An aspartate sat on a short strand of the target, just past a glutamate and a leucine, in an acidic stretch that ran on through a loop and into a helix. This was the site addressed by a nanobody (VHH) against a VOC family protein from Actinomycetota.

Target sequence: MFNRMHHVCIVVKDITAAEKYYESVGIGPWLDYPPLADYVELDVPDLDGFMSTQYRYINIDNMQIQLCQPGPGTPQAKFLAEHGEGVFHLGFEVADCDASEASARADGMEVLMRGRRSDGSGFTYFDTPGAGVVLEIRQSPK

Starting nanobody: QVQLQESGGGLVQPGGSLRLSCAASGTILSRNTNGWYRQAPGKERELVASITGRGRTKYAESVEGRFTISRDNVKNTLYLQMNSLKPEDTAMYYCRDSPNPSWGQGTQVTVSS

Structure prediction before any mutation:
């Protein structure tokens, strides 16, 4: 399931300042992430923190780069507090998020958070103790 | 359509206990983060306790050690056990299923000396 890399997510303290820096070196323009309110299932450690998190993204060649300014109580906020700014997670495209999540859980991976849209698309983040970065599976909308 | 029905409030003396219930239909509570919120007169609504789909709980500092959030997945019902109640716990209490933006009628808790 971790064989189709989709994106890298960078956690930053100030997303507006990060966008301006990247644009000044030719990485841009940055796009607003789709509304978080589109999720109809949402299992997250801190709901208010999740909904207040800001995201921007850009597609470069066959990859996506995301910027994340996290809301409080989120796994990204914990990362920022403990490690500073940096790459928080790698995202992988899967055909079926629920099936891939079930397989990962059967192999002993622990879910950090997940969201699903009405068509079954969405994301699941996994804990990766001792491995450096969080892994995400995601399914694009149909 | 998602519907959340709060119940179990009432008038109680300081130090007393109440158990609030939130019966849900049109949603499966165990798929989402759920929570109890409260709103006292003239104040903003505040989070009291939350529980994730996998069962992890969080509490507001003012209620930690006194309140317990739980969920019955068979009955699709969220609970708030409130012990050692204080006058400052007096408020209208509401449950929330995280993707649902709507609030129910709530249930009134009044703690009077």
């Amino acid at each position: 399931m971790f064989n189709r890399m989709h994106h890298v997510c960078i956690v930053v303290k100030d997303i507006t300042a990060a966008e301006k820096y990247y644009e000044s070196v030719g990485i841009g323009p940055w796009l607003d992430y789709p509304p978080l309110a589109d999720y109809v299932e949402l299992d997250v450690p801190d709901l208010d923190g999740f909904m207040s998190t800001q995201y921007r993204y850009i597609n470069i060649d066959n990859m996506q780069i995301q910027l994340c300014q996290p809301g409080p109580g989120t796994p990204q906020a914990k990362f920022l507090a403990e490690h500073g700014e940096g790459v928080f997670h790698l995202g992988f495209e899967v055909a079926d998020c629920d099936a891939s999540e079930a397989s990962a859980r059967a192999d002993g991976m622990e879910v950090l958070m997940r969201g699903r849209r009405s068509d079954g698309s969405g994301f699941t983040y996994f804990d990766t103790p001792g491995a450096g970065v969080v892994l995400e599976i995601r399914q694009s909308p149909k | 359509q998602v519907q959340l029905q709060e119940s179990g409030g009432g008038l109680v003396q300081p130090g007393g206990s109440l158990r609030l219930s939130c019966a849900a239909s049109g949603t499966i509570l165990s798929r989402n983060t759920n929570g109890w919120y409260r709103q006292a007169p003239g104040k903003e609504r505040e989070l009291v306790a939350s529980i994730t789909g996998r069962g992890r709980t969080k509490y507001a500092e003012s209620v930690e050690g006194r309140f317990t959030i739980s969920r019955d997945n068979v009955k699709n019902t969220l609970y708030l056990q409130m012990n050692s109640l204080k006058p400052e716990d007096t408020a209208m209490y509401y449950c929330r299923d995280s993707p649902n933006p709507s609030w129910g009628q709530g249930t009134q808790v009044t703690v009077s000396s």

Every structure here was computed, and every verdict on binding is a prediction drawn from a modelled interface, not a measurement. Numbering runs sequentially along each chain and follows no antibody scheme.

At the start, the binder's CDR1 lay along the target's strand from Glu41 toward Val44. CDR2 reached the target's Asp43 and Asp46, while CDR3 touched its Val40, Leu42 and Leu47. Each step made replacements in the best binder so far, called the template, and was judged against it.

## Step 1: binder positions 31 and 96

With p.Arg31His/p.Arg96Phe, the binder was predicted to bind the target far less readily. In the template, Arg31 of CDR1 formed a salt bridge with target Glu41, and Arg96 of CDR3 leaned on target Leu47. The variant could not be placed reliably. Losing two positive charges opposite an acidic surface may have hurt, but neither replacement could be blamed individually.

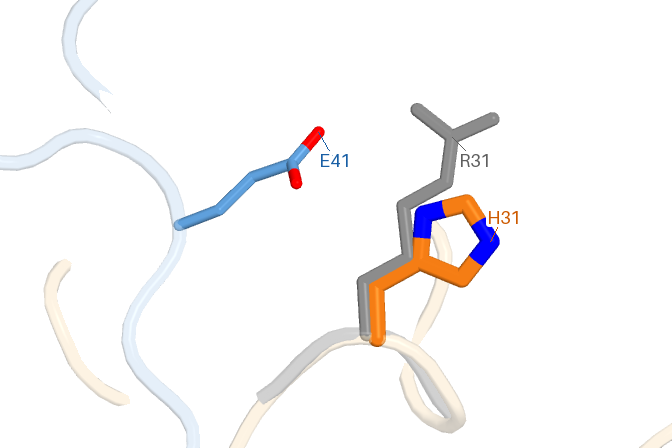
p.Arg31His near target Glu41, laid onto the earlier pose, with the old side chain gray, the new one orange and the target blue. These views use one predicted model apiece and draw its polar contacts as dashes; the description keeps to bonds found in a majority of the models.

## Step 2: binder positions 31 and 32

Per the model, p.Arg31Lys/p.Asn32Met probably raised affinity for the target. Lys31 kept the salt bridge to target Glu41, also rested against that residue, and paired its backbone with that of target Leu42. Met32 exchanged the asparagine's hydrogen bond to the Leu42 backbone for packing along target Val40, Glu41 and Leu42.

Elsewhere, binder Tyr37 and Arg96 engaged target Asp48, and the Arg54 backbone bonded to target Asp43. Binder Ser98 lost its hold on target Leu42 and Leu47, and Pro99 left target Val40. The gain belonged to the pair and this wider rearrangement, and the variant became the template.

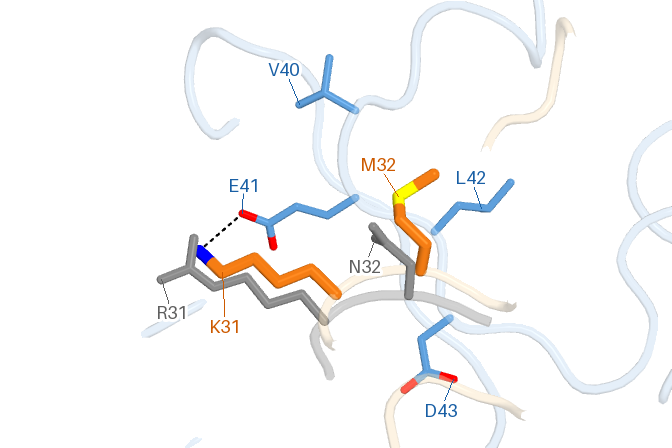
p.Arg31Lys/p.Asn32Met beside target Val40, Glu41, Leu42 and Asp43.

## Step 3: binder positions 31 and 54

Next came p.Lys31His/p.Arg54Ala, and predicted affinity worsened sharply. Lys31 had been paired with target Glu41, while Arg54 in CDR2 had lain against target Val111 and bonded to Asp43 through its backbone. No dependable complex emerged. Alanine is too short to reproduce arginine's packing, though the two effects could not be separated.

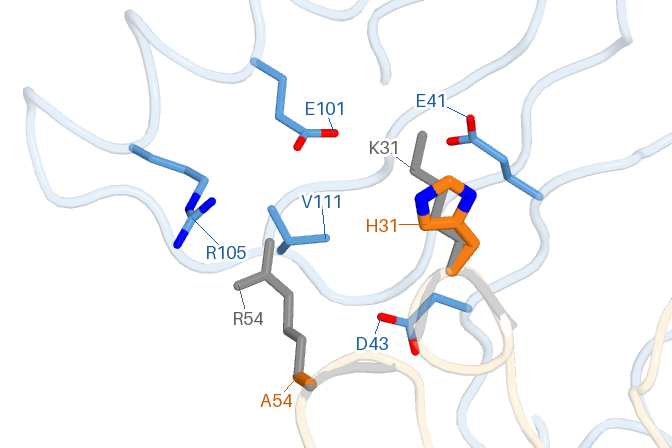
p.Lys31His/p.Arg54Ala on the earlier pose, with target Glu41, Asp43, Arg105 and Val111.

## Step 4: binder position 99

The p.Pro99Val form was predicted to grip the target far less tightly. Pro99 in CDR3 had nestled against target Ala37, Leu42 and Met51, and the valine variant found no convincing fit. Both residues are small and nonpolar, so the contacts offered little explanation. Proline's restraint on the backbone may have mattered in this template.

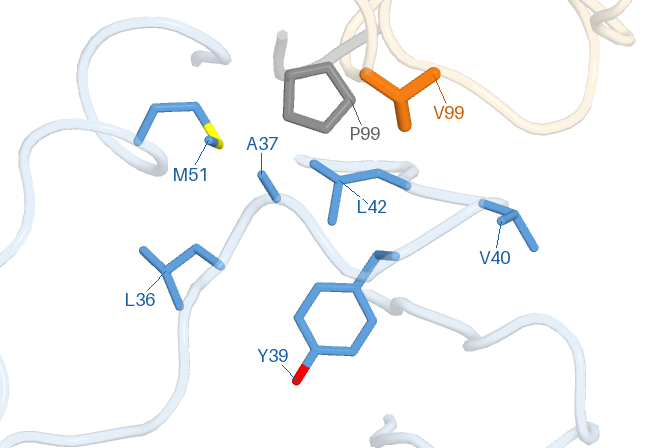
p.Pro99Val among target Ala37, Val40, Leu42 and Met51.

## Step 5: binder positions 53 and 54

The p.Gly53Asn/p.Arg54Asp variant seemed, in the model, to bind far more weakly than the template. Both original CDR2 residues had offered backbone hydrogen bonds to target Asp43, and the new arrangement was unresolved. Asparagine might have crowded the turn, or the added aspartate might have been repelled by Asp43.

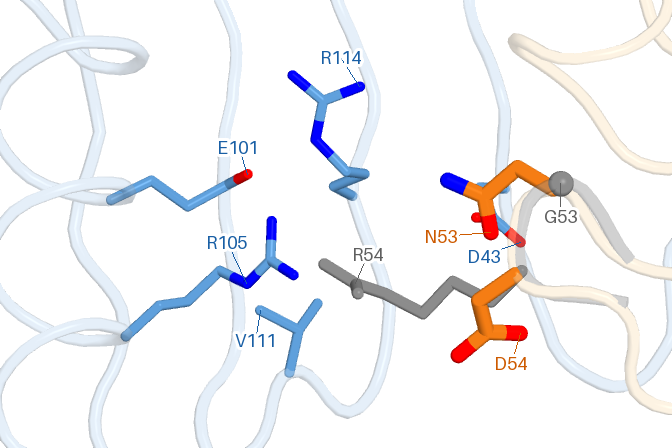
p.Gly53Asn/p.Arg54Asp on the earlier pose, near target Asp43, Glu101, Arg105 and Val111.

## Step 6: binder positions 33 and 53

With p.Thr33Pro/p.Gly53Leu, the binder was expected to bind much less readily. Thr33 in CDR1 had hydrogen-bonded to the backbones of target Leu42 and Val44, and Gly53 to target Asp43. The model settled on no binding mode. Proline has neither a backbone NH nor a hydroxyl, and leucine adds bulk where glycine had none, so either could have been responsible.

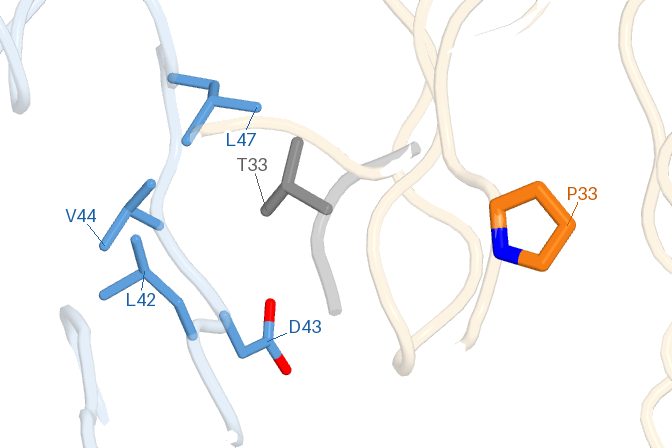
p.Thr33Pro on the earlier pose, facing target Leu42, Asp43, Val44 and Leu47.

## Step 7: binder positions 33 and 54

According to the model, p.Thr33Ile/p.Arg54Met probably lowered affinity a great deal, and no trustworthy structure resulted. Isoleucine kept threonine's branching but lacked the hydroxyl that presumably bonded to the backbone of target Val44. Methionine kept a long chain for target Val111 but dropped the charge. Either polar loss might have mattered.

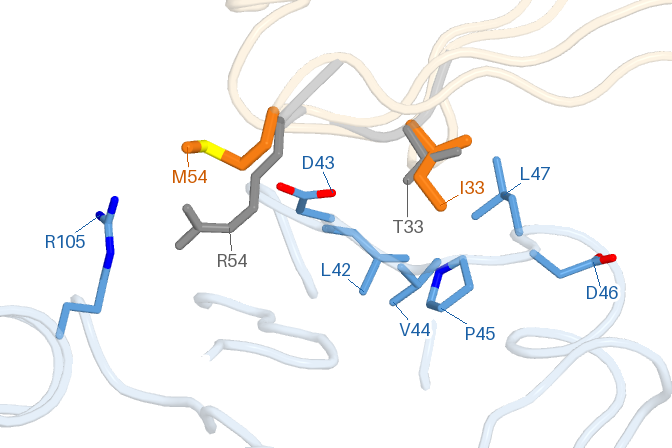
p.Thr33Ile/p.Arg54Met on the earlier pose, with target Leu42, Asp43, Val44 and Arg105.

## Step 8: binder positions 54 and 99

This step made p.Arg54Leu/p.Pro99Phe, and computed affinity fell steeply. The packing of Arg54 on target Val111, and of Pro99 on target Ala37, Leu42 and Met51, had no reliable counterpart in the variant. Hydrophobic neighbours do not guarantee room for a large ring, although the leucine could equally have been at fault.

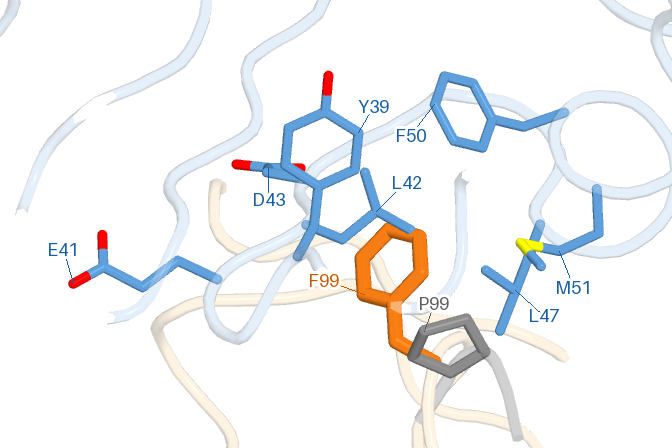
p.Pro99Phe on the earlier pose, near target Leu42, Leu47, Phe50 and Met51.

## Step 9: binder position 54

The p.Arg54Tyr form was predicted to hold the target much less tightly, and its placement was uncertain. Here position 54 changed alone. Its hydrogen bond to target Asp43 came from the backbone, which tyrosine also has, so the loss pointed to the side chain. Arginine's flexible reach to target Val111, or its charge near Asp43, may have been needed.

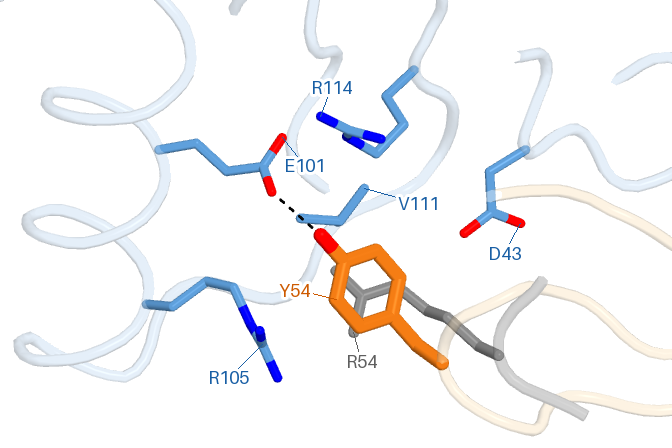
p.Arg54Tyr near target Asp43, Glu101, Arg105, Val111 and Arg114.

## Step 10: binder position 96

The p.Arg96Ser variant appeared, by prediction, to bind far less strongly than the template. Arg96 had laid its long stem on target Leu47 and formed a salt bridge with Asp48. Serine could probably do neither, and no credible complex formed. With the earlier phenylalanine variant, this suggested a need for both length and charge.

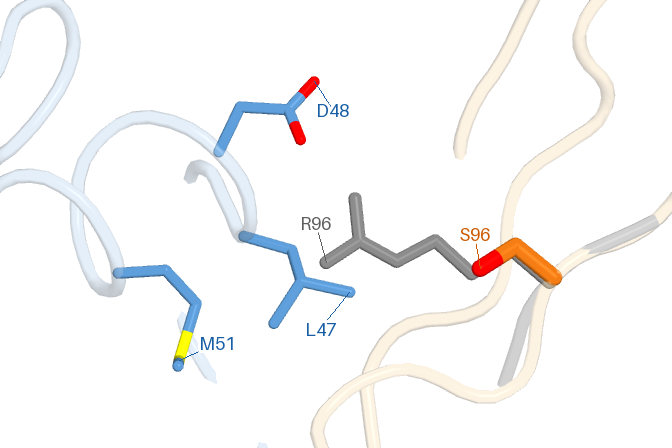
p.Arg96Ser on the earlier pose, opposite target Leu47, Asp48 and Met51.

## Step 11: binder positions 52 and 99

With p.Thr52Tyr/p.Pro99Leu, the binder was predicted to engage the target far less readily. Thr52 in CDR2 had only grazed target Asp43, Val44 and Pro45, while Pro99 had sat against target Ala37, Leu42 and Met51. The variant's position could not be established. Either larger side chain might have fitted poorly.

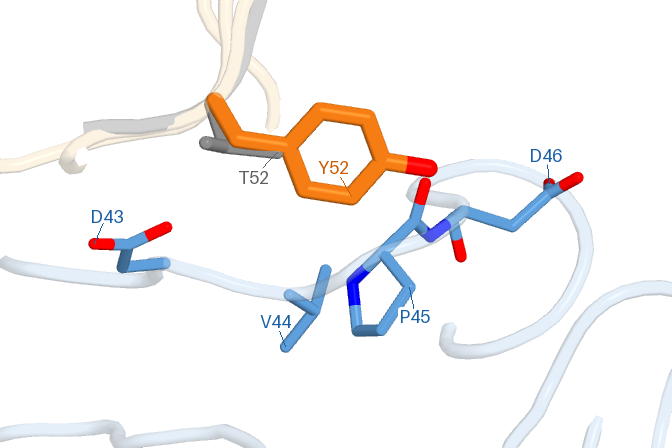
p.Thr52Tyr on the earlier pose, beside target Asp43, Val44, Pro45 and Asp46.

## Step 12: binder positions 32 and 99

Per the model, p.Met32Asn/p.Pro99Val probably boosted affinity. The restored Asn32 regained its hydrogen bond to the backbone of target Leu42. Val99 packed along target Val40, Glu41 and Leu42, the very residues Met32 had covered, and binder Ser98 returned to target Leu42 and Leu47. Binder Lys31 gave up its salt bridge and backbone pairing, and Arg54 its bond to target Asp43.

The same valine had fared badly beside Met32 in step 4, so its effect depended on position 32. Methionine and valine plausibly competed for one patch. This variant became the template.

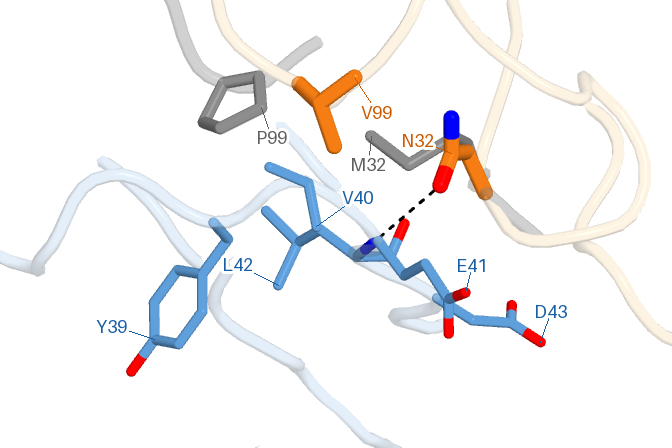
p.Met32Asn/p.Pro99Val, with the old binder laid onto the new pose, along target Val40, Glu41 and Leu42.

## Step 13: binder position 98

Next came p.Ser98Ile, and predicted affinity dropped markedly. Ser98 in CDR3 had tucked against target Leu42 and Leu47 and hydrogen-bonded to the Leu42 backbone. The isoleucine variant had no well-defined fit, probably because a bulky, branched side chain overfilled this space.

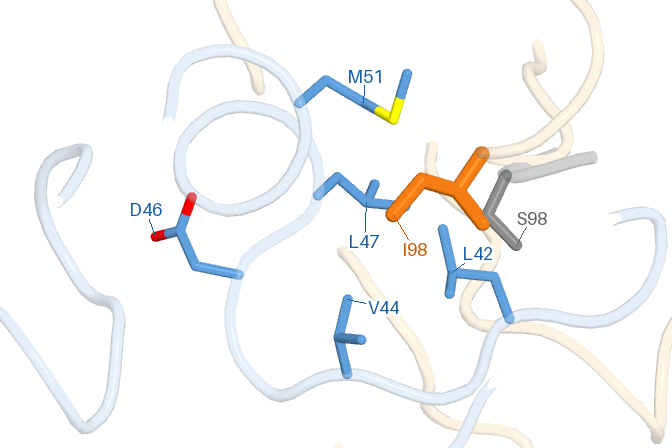
p.Ser98Ile among target Leu42, Val44, Leu47 and Met51.

## Step 14: binder positions 27 and 99

The p.Thr27Ser/p.Val99His form was expected to grip the target far less tightly, and it could not be positioned with confidence. Thr27 in CDR1 had merely brushed target Val40, whereas Val99 had covered target Val40, Glu41 and Leu42. The larger, polar histidine was the likelier cause, though it was not tested alone.

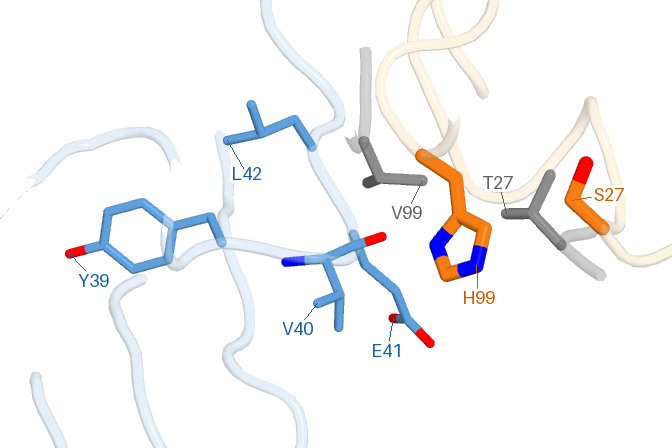
p.Thr27Ser/p.Val99His near target Tyr39, Val40, Glu41 and Leu42.

## Step 15: binder position 33

The p.Thr33Ser variant seemed, in the model, to bind much more weakly than the template, with no reliable structure. Serine could in principle have kept the hydrogen bonds to the backbones of target Leu42 and Val44, so those contacts did not explain the result. Threonine's methyl group may have filled space or oriented the hydroxyl.

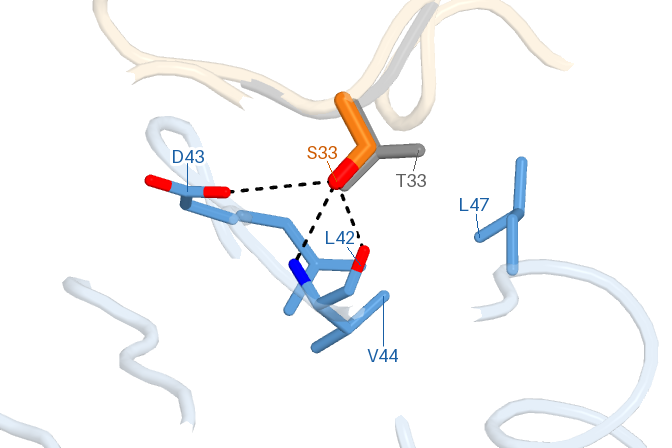
p.Thr33Ser facing target Leu42, Asp43, Val44 and Leu47.

## Step 16: binder positions 31 and 32

With p.Lys31Leu/p.Asn32Trp, the binder was predicted to bind far less readily. Lys31 had rested on target Glu41, and Asn32 had bonded to the backbone of target Leu42. No convincing arrangement replaced them. Leucine offered the glutamate no polar partner, and tryptophan may have crowded the strand beside binder Val99.

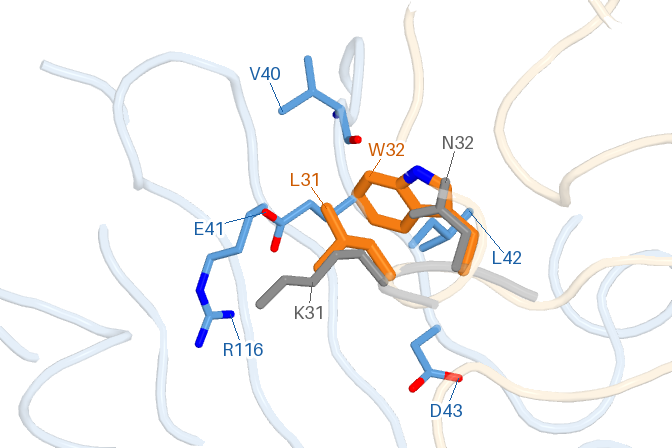
p.Lys31Leu/p.Asn32Trp on the earlier pose, along target Val40, Glu41, Leu42 and Asp43.

## Step 17: binder position 98

By the model's estimate, p.Ser98Ala probably increased affinity. Ala98 still packed against target Leu42 and Leu47, although the hydrogen bond to the Leu42 backbone disappeared. Burying a hydroxyl costs it contact with water, which one bond may not repay. Set beside the isoleucine result, this suggested a small, nonpolar niche. The alanine was carried into the template.

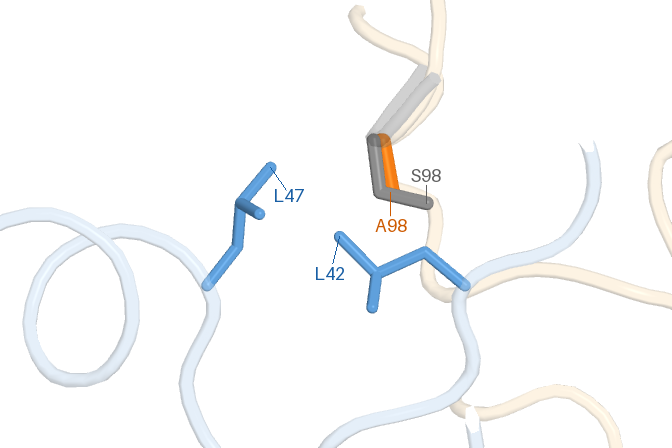
p.Ser98Ala against target Leu42 and Leu47.

## Step 18: binder positions 31 and 52

This step made p.Lys31His/p.Thr52Arg, and predicted affinity improved. His31 kept the packing on target Glu41 and added a hydrogen bond to it. Where Thr52 had hardly made contact, Arg52 lay across target Asp43, Val44 and Pro45, formed a salt bridge with Asp43, and bonded to the backbones of Val44 and Leu112. Binder Lys58 also gained a bond to the backbone of target Pro45.

Arginine's new contacts were the more extensive, but neither replacement was isolated. Histidine had also appeared in steps 1 and 3, so those losses may have reflected its partners or the earlier templates. Both replacements were kept.

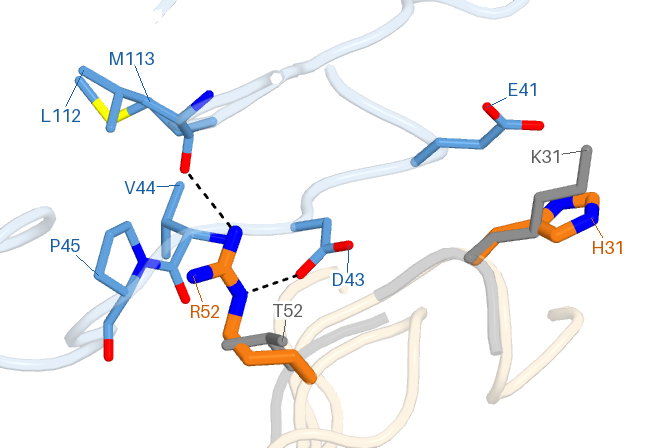
p.Lys31His/p.Thr52Arg with target Glu41, Asp43, Val44, Pro45 and Leu112.

## What the target wanted

The best design overall carried p.Arg31His/p.Thr52Arg/p.Ser98Ala/p.Pro99Val relative to the start. It was predicted to bind far better than the starting nanobody, through a confidently modelled interface.

Final nanobody: QVQLQESGGGLVQPGGSLRLSCAASGTILSHNTNGWYRQAPGKERELVASIRGRGRTKYAESVEGRFTISRDNVKNTLYLQMNSLKPEDTAMYYCRDAVNPSWGQGTQVTVSS

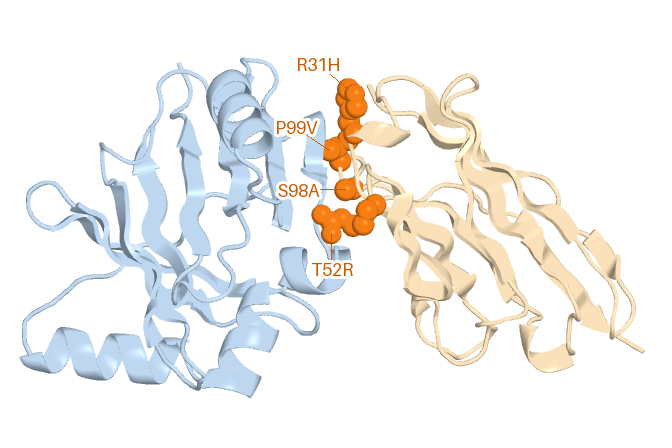
The whole final complex, with the target pale blue, the binder pale orange and side chains that differ from the start as orange spheres.

The predictions favored a binder that hydrogen-bonded to the target's backbone at Leu42 and Val44, here through Asn32 and Thr33, with even serine a poor substitute for the threonine. They also favored positive or polar partners for the target's acids: histidine or lysine at binder position 31 for Glu41, Arg52 and the Gly53 backbone for Asp43, Lys58 for Asp46, and Arg96 with framework Tyr37 for Asp48. Binder Arg54 ended close to the like charge of target Arg105, yet every variant that replaced it fared much worse.

At the hydrophobic contacts, the predictions favored compact side chains: binder Ala98 against target Leu42 and Leu47, and Val99 against target Val40 and Glu41. They argued against bulk at binder position 98, against stripping the arginines from 54 and 96, and against combining Met32 with Val99. Less certainly, since these were only tried in pairs, they disfavored large residues at 99 and any side chain at 53.